# Design review: a minibinder for a Bacillales ASCH domain

The target is an ASCH domain-containing protein from Bacillales, possibly a single domain of a longer chain. Its site spans several strands and adjoining loops, mixing polar, basic and hydrophobic residues.

Target sequence: MRAVTIRQPWATLIALGEKRFETRSWATKHRGAIAIHAGKAVDKKACAHPAIKTILSKHGYSTPNDLPIGAVIATGVLMDCWQSFIQEAQVVLESAGRIKNITAFEESLGDYTEGRYAWELDQMNILQKPIPAKGYLSLWNWEESIEGN

Starting binder, 64 residues in three helices: NKELERAEQSLRDFLAEQLPLQKELPQIKSAAQILEDFVKDEAAMGLVNPIEKAVADRLIAEYQ

Here is the predicted structure of the unmutated complex.
């Protein structure tokens, strides 16, 4: 399964469905199944933001130390890769002639500087237990060994 | 040095994927700009070790 590494708390916000777009400087043609790998980096400023802290606390992440790191934490679907534009001081996403607006809250969760990309993520399934894994650059192949059943 | 070879191959593969995508965009970045921006993103994720940084710096200079 293709995986992408994301620093906390953004990886957990994606896993929870609270953050619907991952912003990057680079595009991808990948679509379909994607694993969300929480890297070892933690954005402590983001964790302290009142709205983010409220969401994380509601789901049992009371401190930054409660966030999983160095592990695959969820799977989902990469739906589309949008490019950010600024039109009349508003962020507008464009992909293959389609246009999408985002909420002010979603905009606050990423970097929508003109020319950057927003990867639309959906259908997140949070793993019951994070699966330890080393992160790699870009999209990488995660060879999962799932203790399940 | 397998670590150097792996880092170089990873970054060259990333570029090979990106260059065709940039040709279809209104704002075309150079290969050096693509790598520089990518490395900045990946460093923020905590993914850039010193070997990867050194290889990236060399490739960025090569493409300028």
């Amino acid at each position: 399964m293709r995986a992408v590494t994301i620093r906390q708390p953004w990886a957990t916000l994606i896993a929870l469905g609270e953050k619907r777009f991952e912003t990057r400087s680079w595009a991808t043609k990948h679509r379909g199944a994607i694993a969300i790998h929480a890297g070892k980096a933690v954005d402590k400023k983001a964790c302290a933001h009142p709205a983010i802290k409220t969401i994380l606390s509601k789901h049992g992440y009371s401190t930054p130390n409660d966030l999983p790191i160095g592990a695959v934490i969820a799977t989902g679907v990469l739906m589309d890769c949008w490019q950010s534009f600024i039109q009349e001081a508003q962020v507008v996403l464009e992909s293959a002639g389609r246009i999408k607006n985002i909420t002010a809250f979603e905009e606050s969760l990423g970097d929508y500087t003109e020319g950057r990309y927003a990867w639309e993520l959906d259908q997140m399934n949070i793993l019951q237990k994070p699966i330890p894994a080393k992160g790699y650059l870009s999209l990488w192949n995660w060879e999962e060994s799932i203790e399940g059943n | 040095n397998k670590e150097l070879e792996r880092a170089e191959q990873s970054l060259r593969d990333f570029l090979a994927e990106q260059l065709p995508l940039q040709k279809e965009l209104p704002q075309i970045k150079s290969a050096a700009q693509i790598l520089e921006d990518f490395v900045k993103d990946e460093a923020a994720m905590g993914l850039v070790n010193p070997i990867e940084k050194a290889v990236a710096d060399r490739l960025i200079a090569e493409y300028q």

All structures and binding changes described here come from computational prediction, not from laboratory measurement. Every swap is in the binder, and each mutant is compared with the parent sequence, meaning the best design up to that point.

## Aspartate 41 to glutamate, glutamate 42 to glutamine

The predicted verdict on these helix 2 swaps is an equivalent binder, and the parent sequence stays. Glu41 keeps aspartate's hydrogen bonds to target Ser25 and its salt bridge to target Arg116, adding a hydrogen bond to target Trp26. Gln42 gives up the salt bridge to target Arg24 but still meets the target's Leu137 and Ser138 backbone. That bridge may be dispensable, unless Glu41 compensates for it.

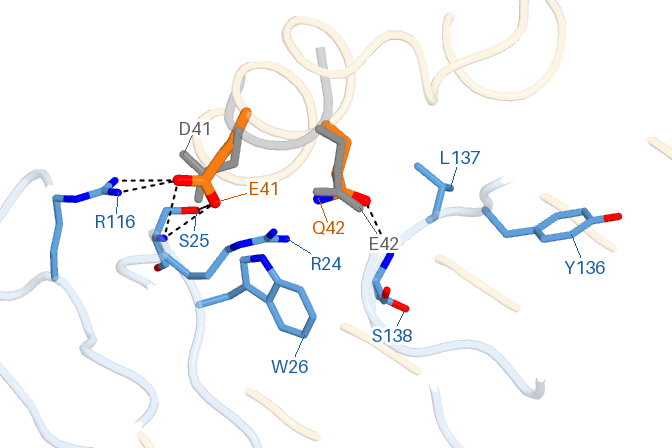
Aspartate 41 to glutamate and glutamate 42 to glutamine, with old side chains gray, new ones orange, and target residues including Arg24, Ser25 and Arg116 blue. The close-ups each come from a single predicted structure, whose polar contacts are dashed; the text counts only contacts that most of the models share.

## Phenylalanine 38 to glycine, aspartate 41 to histidine

Modeling suggests that with these swaps the binder loses much of its affinity. In the parent sequence, Phe38 lies against target Trp26, Leu137 and Ser138, while Asp41 engages target Ser25 and Arg116. The mutant cannot be placed reliably, so its contacts are unknown. Losing either the ring or the charge could be responsible.

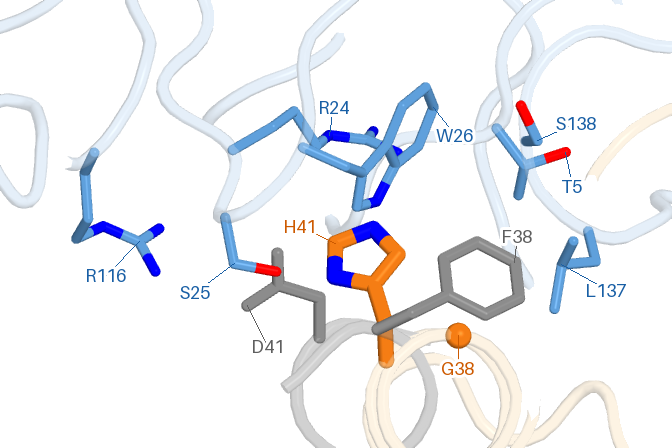
Phenylalanine 38 to glycine and aspartate 41 to histidine, with target Ser25, Trp26, Arg116 and Leu137.

## Methionine 45 to glutamine

This helix 2 swap seems to enhance predicted affinity, and it enters the parent sequence. Met45 rests against target Ile6 and Arg7; Gln45 lies against target Thr5 and Arg24 and hydrogen-bonds to the target's Arg7 backbone. The amide offers similar reach to methionine, and probably helps by satisfying a polar backbone group.

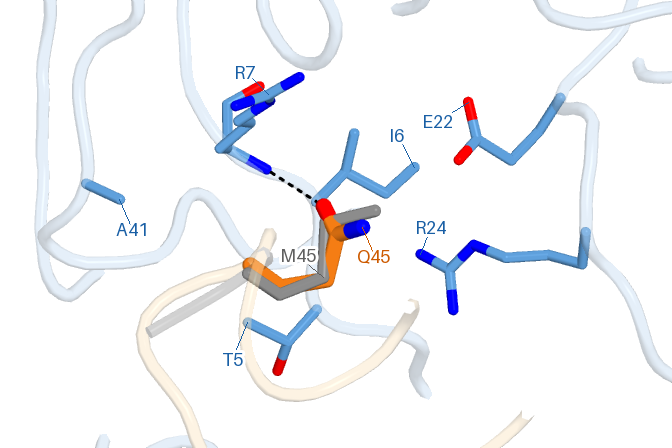
Methionine 45 to glutamine, with target Thr5, Ile6, Arg7 and Arg24.

## Glutamate 24 to lysine

Introducing lysine at this helix 1 position decreases the binder's computed affinity. Neither side chain holds a lasting contact with the target, although binder Leu25 loses touch with target Gln83. The contacts do not clearly explain the decline.

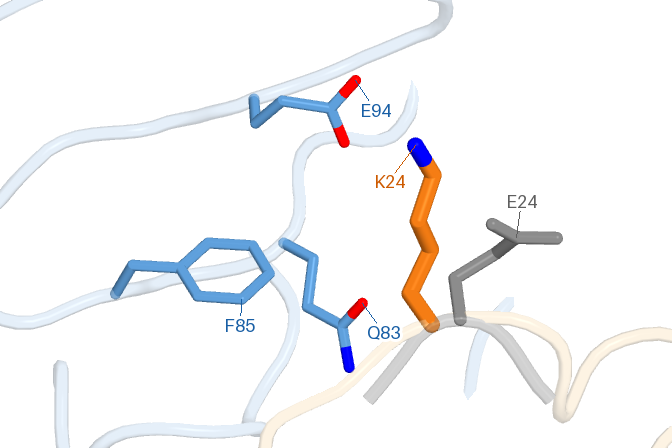
Glutamate 24 to lysine, with target Gln83, Phe85 and Glu94.

## Leucine 11 to lysine, glutamate 42 to glycine

This pair is predicted to strongly disfavor complex formation. Binder position 11, in helix 1, only grazes target Leu137 with either residue. Gly42 loses the salt bridge to target Arg24, the hydrogen bond to target Ser138 and most contact with target Leu137. Glycine also tends to destabilize helices, making it a plausible cause, but the lysine may contribute.

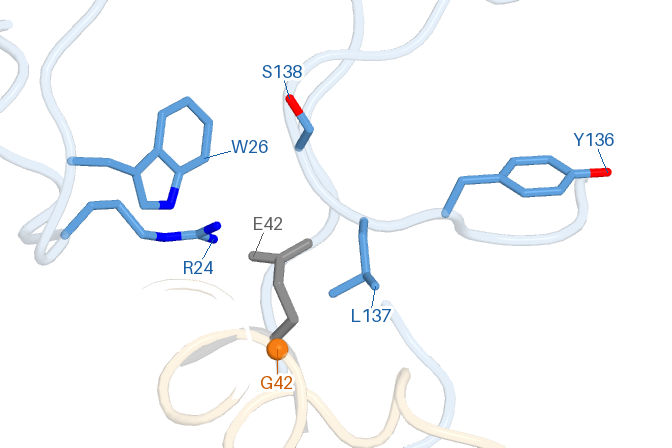
Glutamate 42 to glycine, with target Arg24, Leu137 and Ser138.

## Leucine 47 to glutamate

For the Glu47 mutant, the modeled verdict is an impaired binder. Leu47, in the loop after helix 2, nestles among target Thr5, Gly135, Tyr136 and Leu137. Glutamate retains Thr5 and Gly135 but loses the two hydrophobic partners, suggesting that a carboxylate suits this patch poorly. Contacts gained elsewhere with those same target residues do not make up the difference.

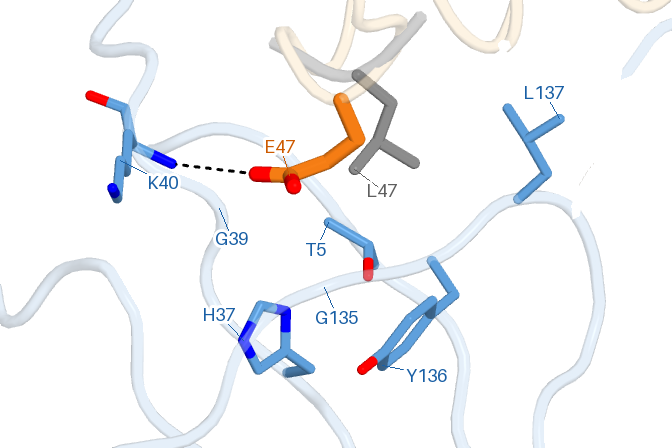
Leucine 47 to glutamate, with target Thr5, Gly135, Tyr136 and Leu137.

## Leucine 47 to arginine

Modeling suggests that the binder loses affinity with arginine here. Of leucine's partners only target Thr5 remains, and the new positive charge sits near target Arg24. Binder Glu42 also loses its hydrogen bond to target Ser138. Repulsion may add to the cost, but since both charges fare worse, lost nonpolar contact is the likelier common cause.

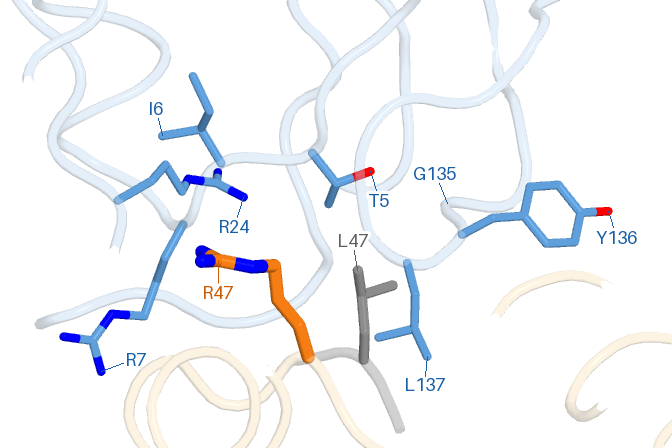
Leucine 47 to arginine, with target Thr5, Arg24, Tyr136 and Leu137.

## Glutamine 22 to methionine, phenylalanine 38 to glutamine

Together these swaps seem to diminish predicted affinity sharply. Gln22, in helix 1, hydrogen-bonds to the target's Ser25 backbone and touches target Tyr117, whereas methionine finds no stable partner. Gln38 still reaches target Trp26 but loses target Ser138, and it lacks an aromatic face to set against the tryptophan. Either loss could matter.

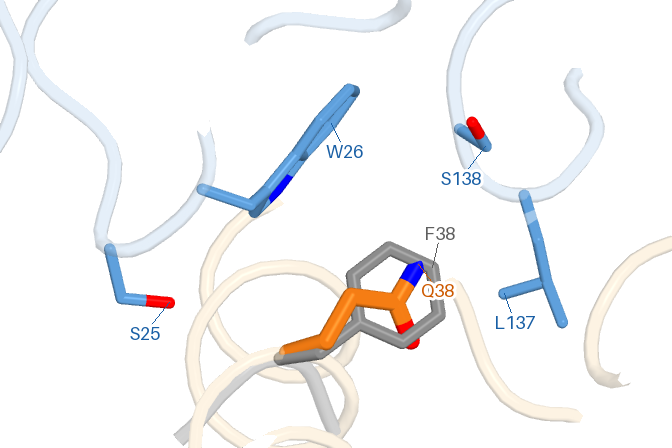
Phenylalanine 38 to glutamine, with target Ser25, Trp26, Leu137 and Ser138.

## Leucine 47 to histidine

Introducing histidine into this loop decreases the expected affinity. His47 touches target Thr5 and gains hydrogen bonds to the backbones of target Thr5 and Arg7, yet leaves target Gly135, Tyr136 and Leu137. Like glutamate and arginine, it gives up leucine's fit against that target loop, which appears to be worth more than the added polar bonds.

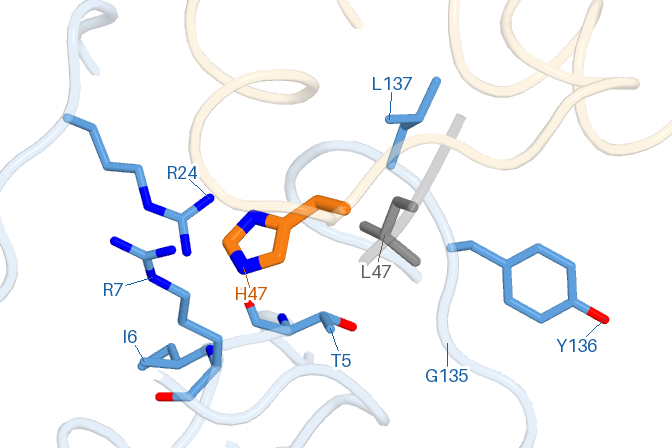
Leucine 47 to histidine, with target Thr5, Arg7, Tyr136 and Leu137.

## Glutamine 18 to methionine, glutamine 45 to methionine

In the model, these swaps heavily disfavor complex formation. Met18, in helix 1, stays beside target Ala27 but loses glutamine's hydrogen bond to that backbone and its contact with target Trp26. Met45 touches target Arg7 and Arg24 without a backbone hydrogen bond. The earlier single swap favors glutamine at 45, so the reversal probably explains part of the drop; the share from position 18 is not isolated.

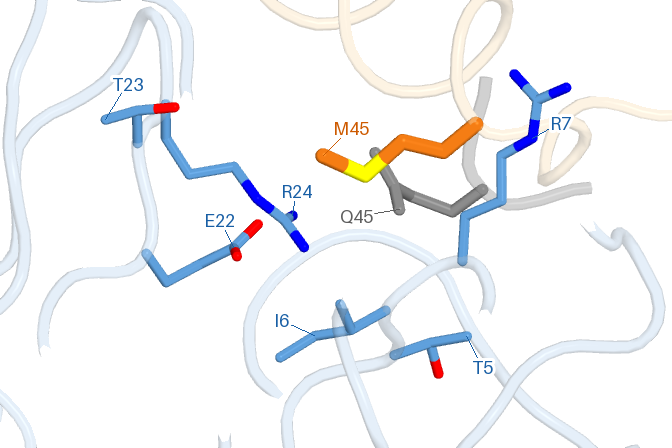
Glutamine 45 to methionine, with target Thr5, Arg7 and Arg24.

## Glutamate 36 to alanine, glutamate 52 to valine

The computed verdict on this pair is an improved binder, and both swaps join the parent sequence. Binder position 36, in helix 2, has no persistent target contact before or after. Position 52, in helix 3, meets target Leu137 with either side chain. Valine may be a better neighbor for leucine, and alanine may steady its helix, but neither can be credited alone.

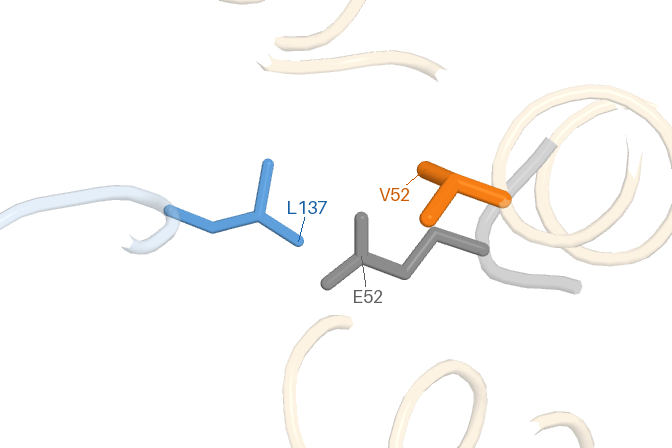
Glutamate 52 to valine, with target Leu137.

## Aspartate 41 to leucine

Modeling suggests that with Leu41 the binder loses a great deal of affinity. Asp41 touches target Arg24, hydrogen-bonds to the backbone and side chain of target Ser25, and pairs with target Arg116. Leucine is similar in shape but can supply neither hydrogen bonds nor charge, and no dependable arrangement of the complex emerges. This single swap points to the carboxylate as an anchor.

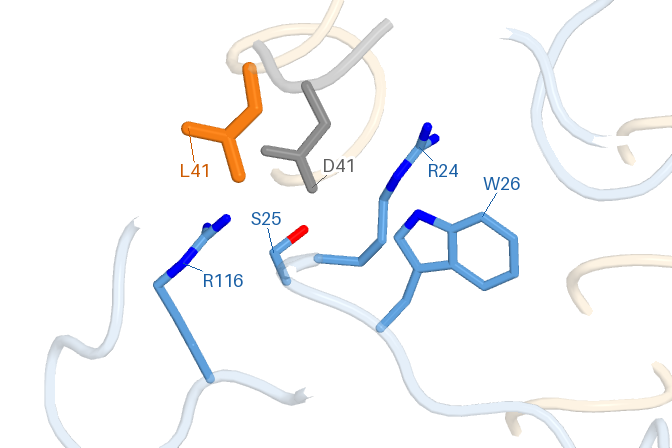
Aspartate 41 to leucine, with target Arg24, Ser25, Trp26 and Arg116.

## Proline 26 to glycine

Glycine in the loop after helix 1 seems to enhance modeled affinity, and it is carried forward. Neither the parent sequence's proline nor the glycine consistently touches the target. However, neighboring binder Gln27 now settles against target Tyr117, hydrogen-bonding to it and to the target's Gly115 backbone. Releasing proline's backbone constraint plausibly lets the loop reach these partners.

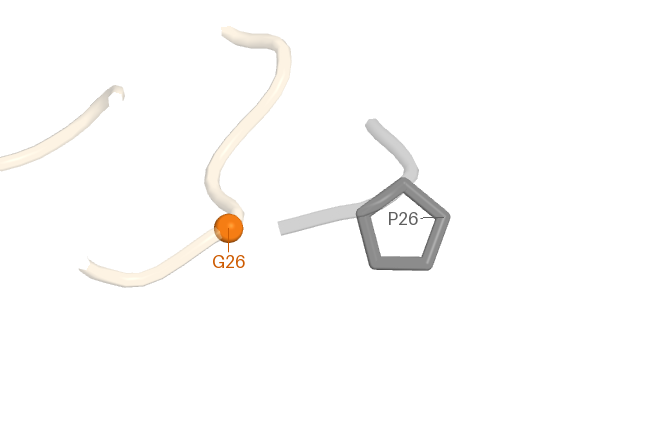
Proline 26 to glycine, with the old binder laid onto the new pose and no target residue near enough to draw.

## Glutamate 24 to aspartate

Introducing aspartate here leaves predicted affinity essentially unchanged, so the parent sequence keeps glutamate. Glu24 only brushes target Lys29, and the shorter Asp24 has no regular partner. Set beside the lysine mutant, this hints that charge matters more than direct contact at this position.

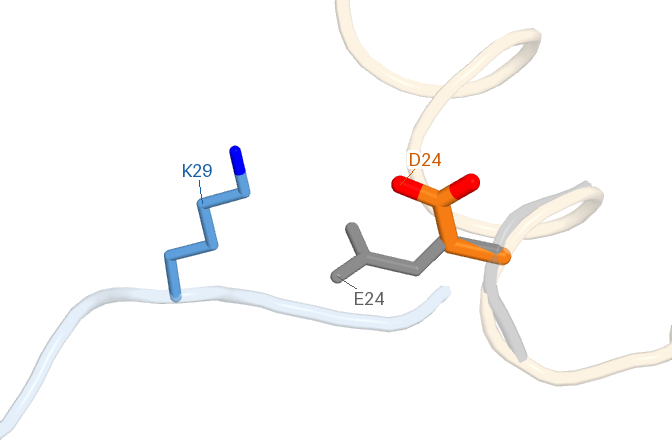
Glutamate 24 to aspartate, with target Lys29.

## Phenylalanine 14 to valine, aspartate 41 to tyrosine

These swaps are expected to greatly disfavor complex formation. Val14, in helix 1, loses phenylalanine's contact with target Trp26 and merely skims target Ser138. Tyr41 hydrogen-bonds to target Glu22 and Arg24 and leans on target Trp26, but abandons target Ser25 and Arg116. The result fits a need for an acid at 41, though the smaller residue at 14 may also cost.

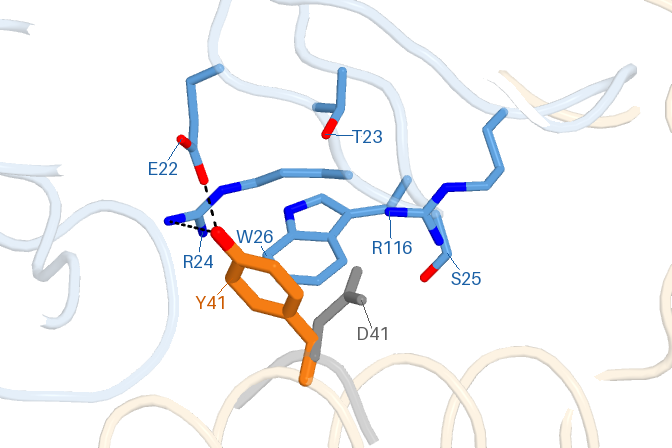
Aspartate 41 to tyrosine, with target Glu22, Arg24, Ser25, Trp26 and Arg116.

## Glutamine 27 to serine, glutamate 42 to glutamine

The prediction for this mutant is an equivalent binder, and neither swap is kept. Ser27 loses the hydrogen bonds to target Gly115 and Tyr117. Gln42 again drops the salt bridge to target Arg24 while holding target Leu137 and Ser138. Tolerance of these losses casts doubt on Gln27's bonds as the whole explanation for the benefit of Gly26.

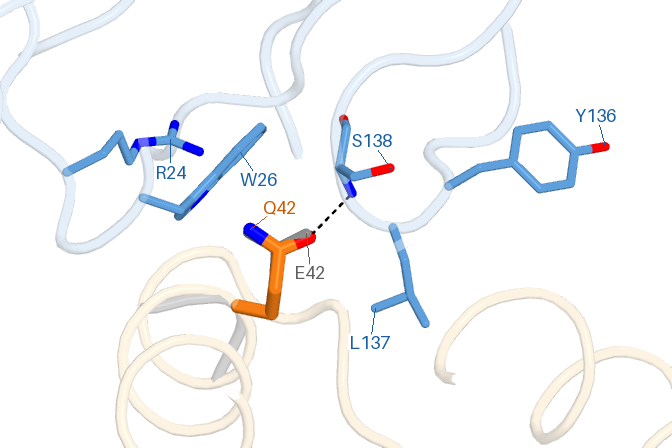
Glutamate 42 to glutamine, with target Arg24, Leu137 and Ser138.

## The resulting design

The best design combines methionine 45 to glutamine, glutamate 36 to alanine, glutamate 52 to valine and proline 26 to glycine. It is predicted to bind far better than the starting binder, and its interface is modeled with confidence.

Final sequence: NKELERAEQSLRDFLAEQLPLQKELGQIKSAAQILADFVKDEAAQGLVNPIVKAVADRLIAEYQ

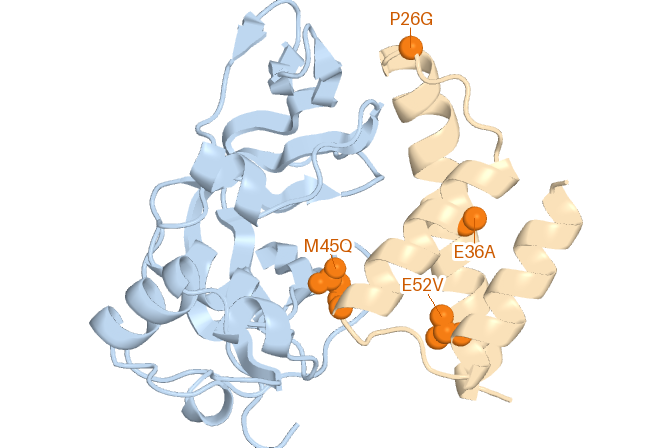
The whole final complex, with the target pale blue, the binder pale orange and side chains that differ from the start as orange spheres.

## What this target wants from a binder

The predictions favor a polar center on helix 2. Binder position 41 prefers an acid facing target Ser25 and Arg116, and position 45 prefers glutamine to methionine beside the target's Arg7 backbone. Position 42 appears to accept glutamate or glutamine, both of which reach the target's Ser138 backbone.

Around that center, the models favor nonpolar contact, most clearly from binder Leu47 against target Gly135, Tyr136 and Leu137. Binder Phe14 and Phe38 at target Trp26, Leu11 at target Leu137, and the amides of Gln18 and Gln22 are prudent to retain, although each is tested only in a double mutant. Away from the center, glycine is favored over proline at binder position 26, and Ala36 and Val52 are favored as a pair.

The predictions argue against a non-acidic residue at binder position 41, charged or polar replacements for Leu47, lysine at 24 and, less certainly, glycine at 38 or 42. New hydrogen bonds are not expected to pay off when they displace the acidic anchor or the leucine's fit against the target loop.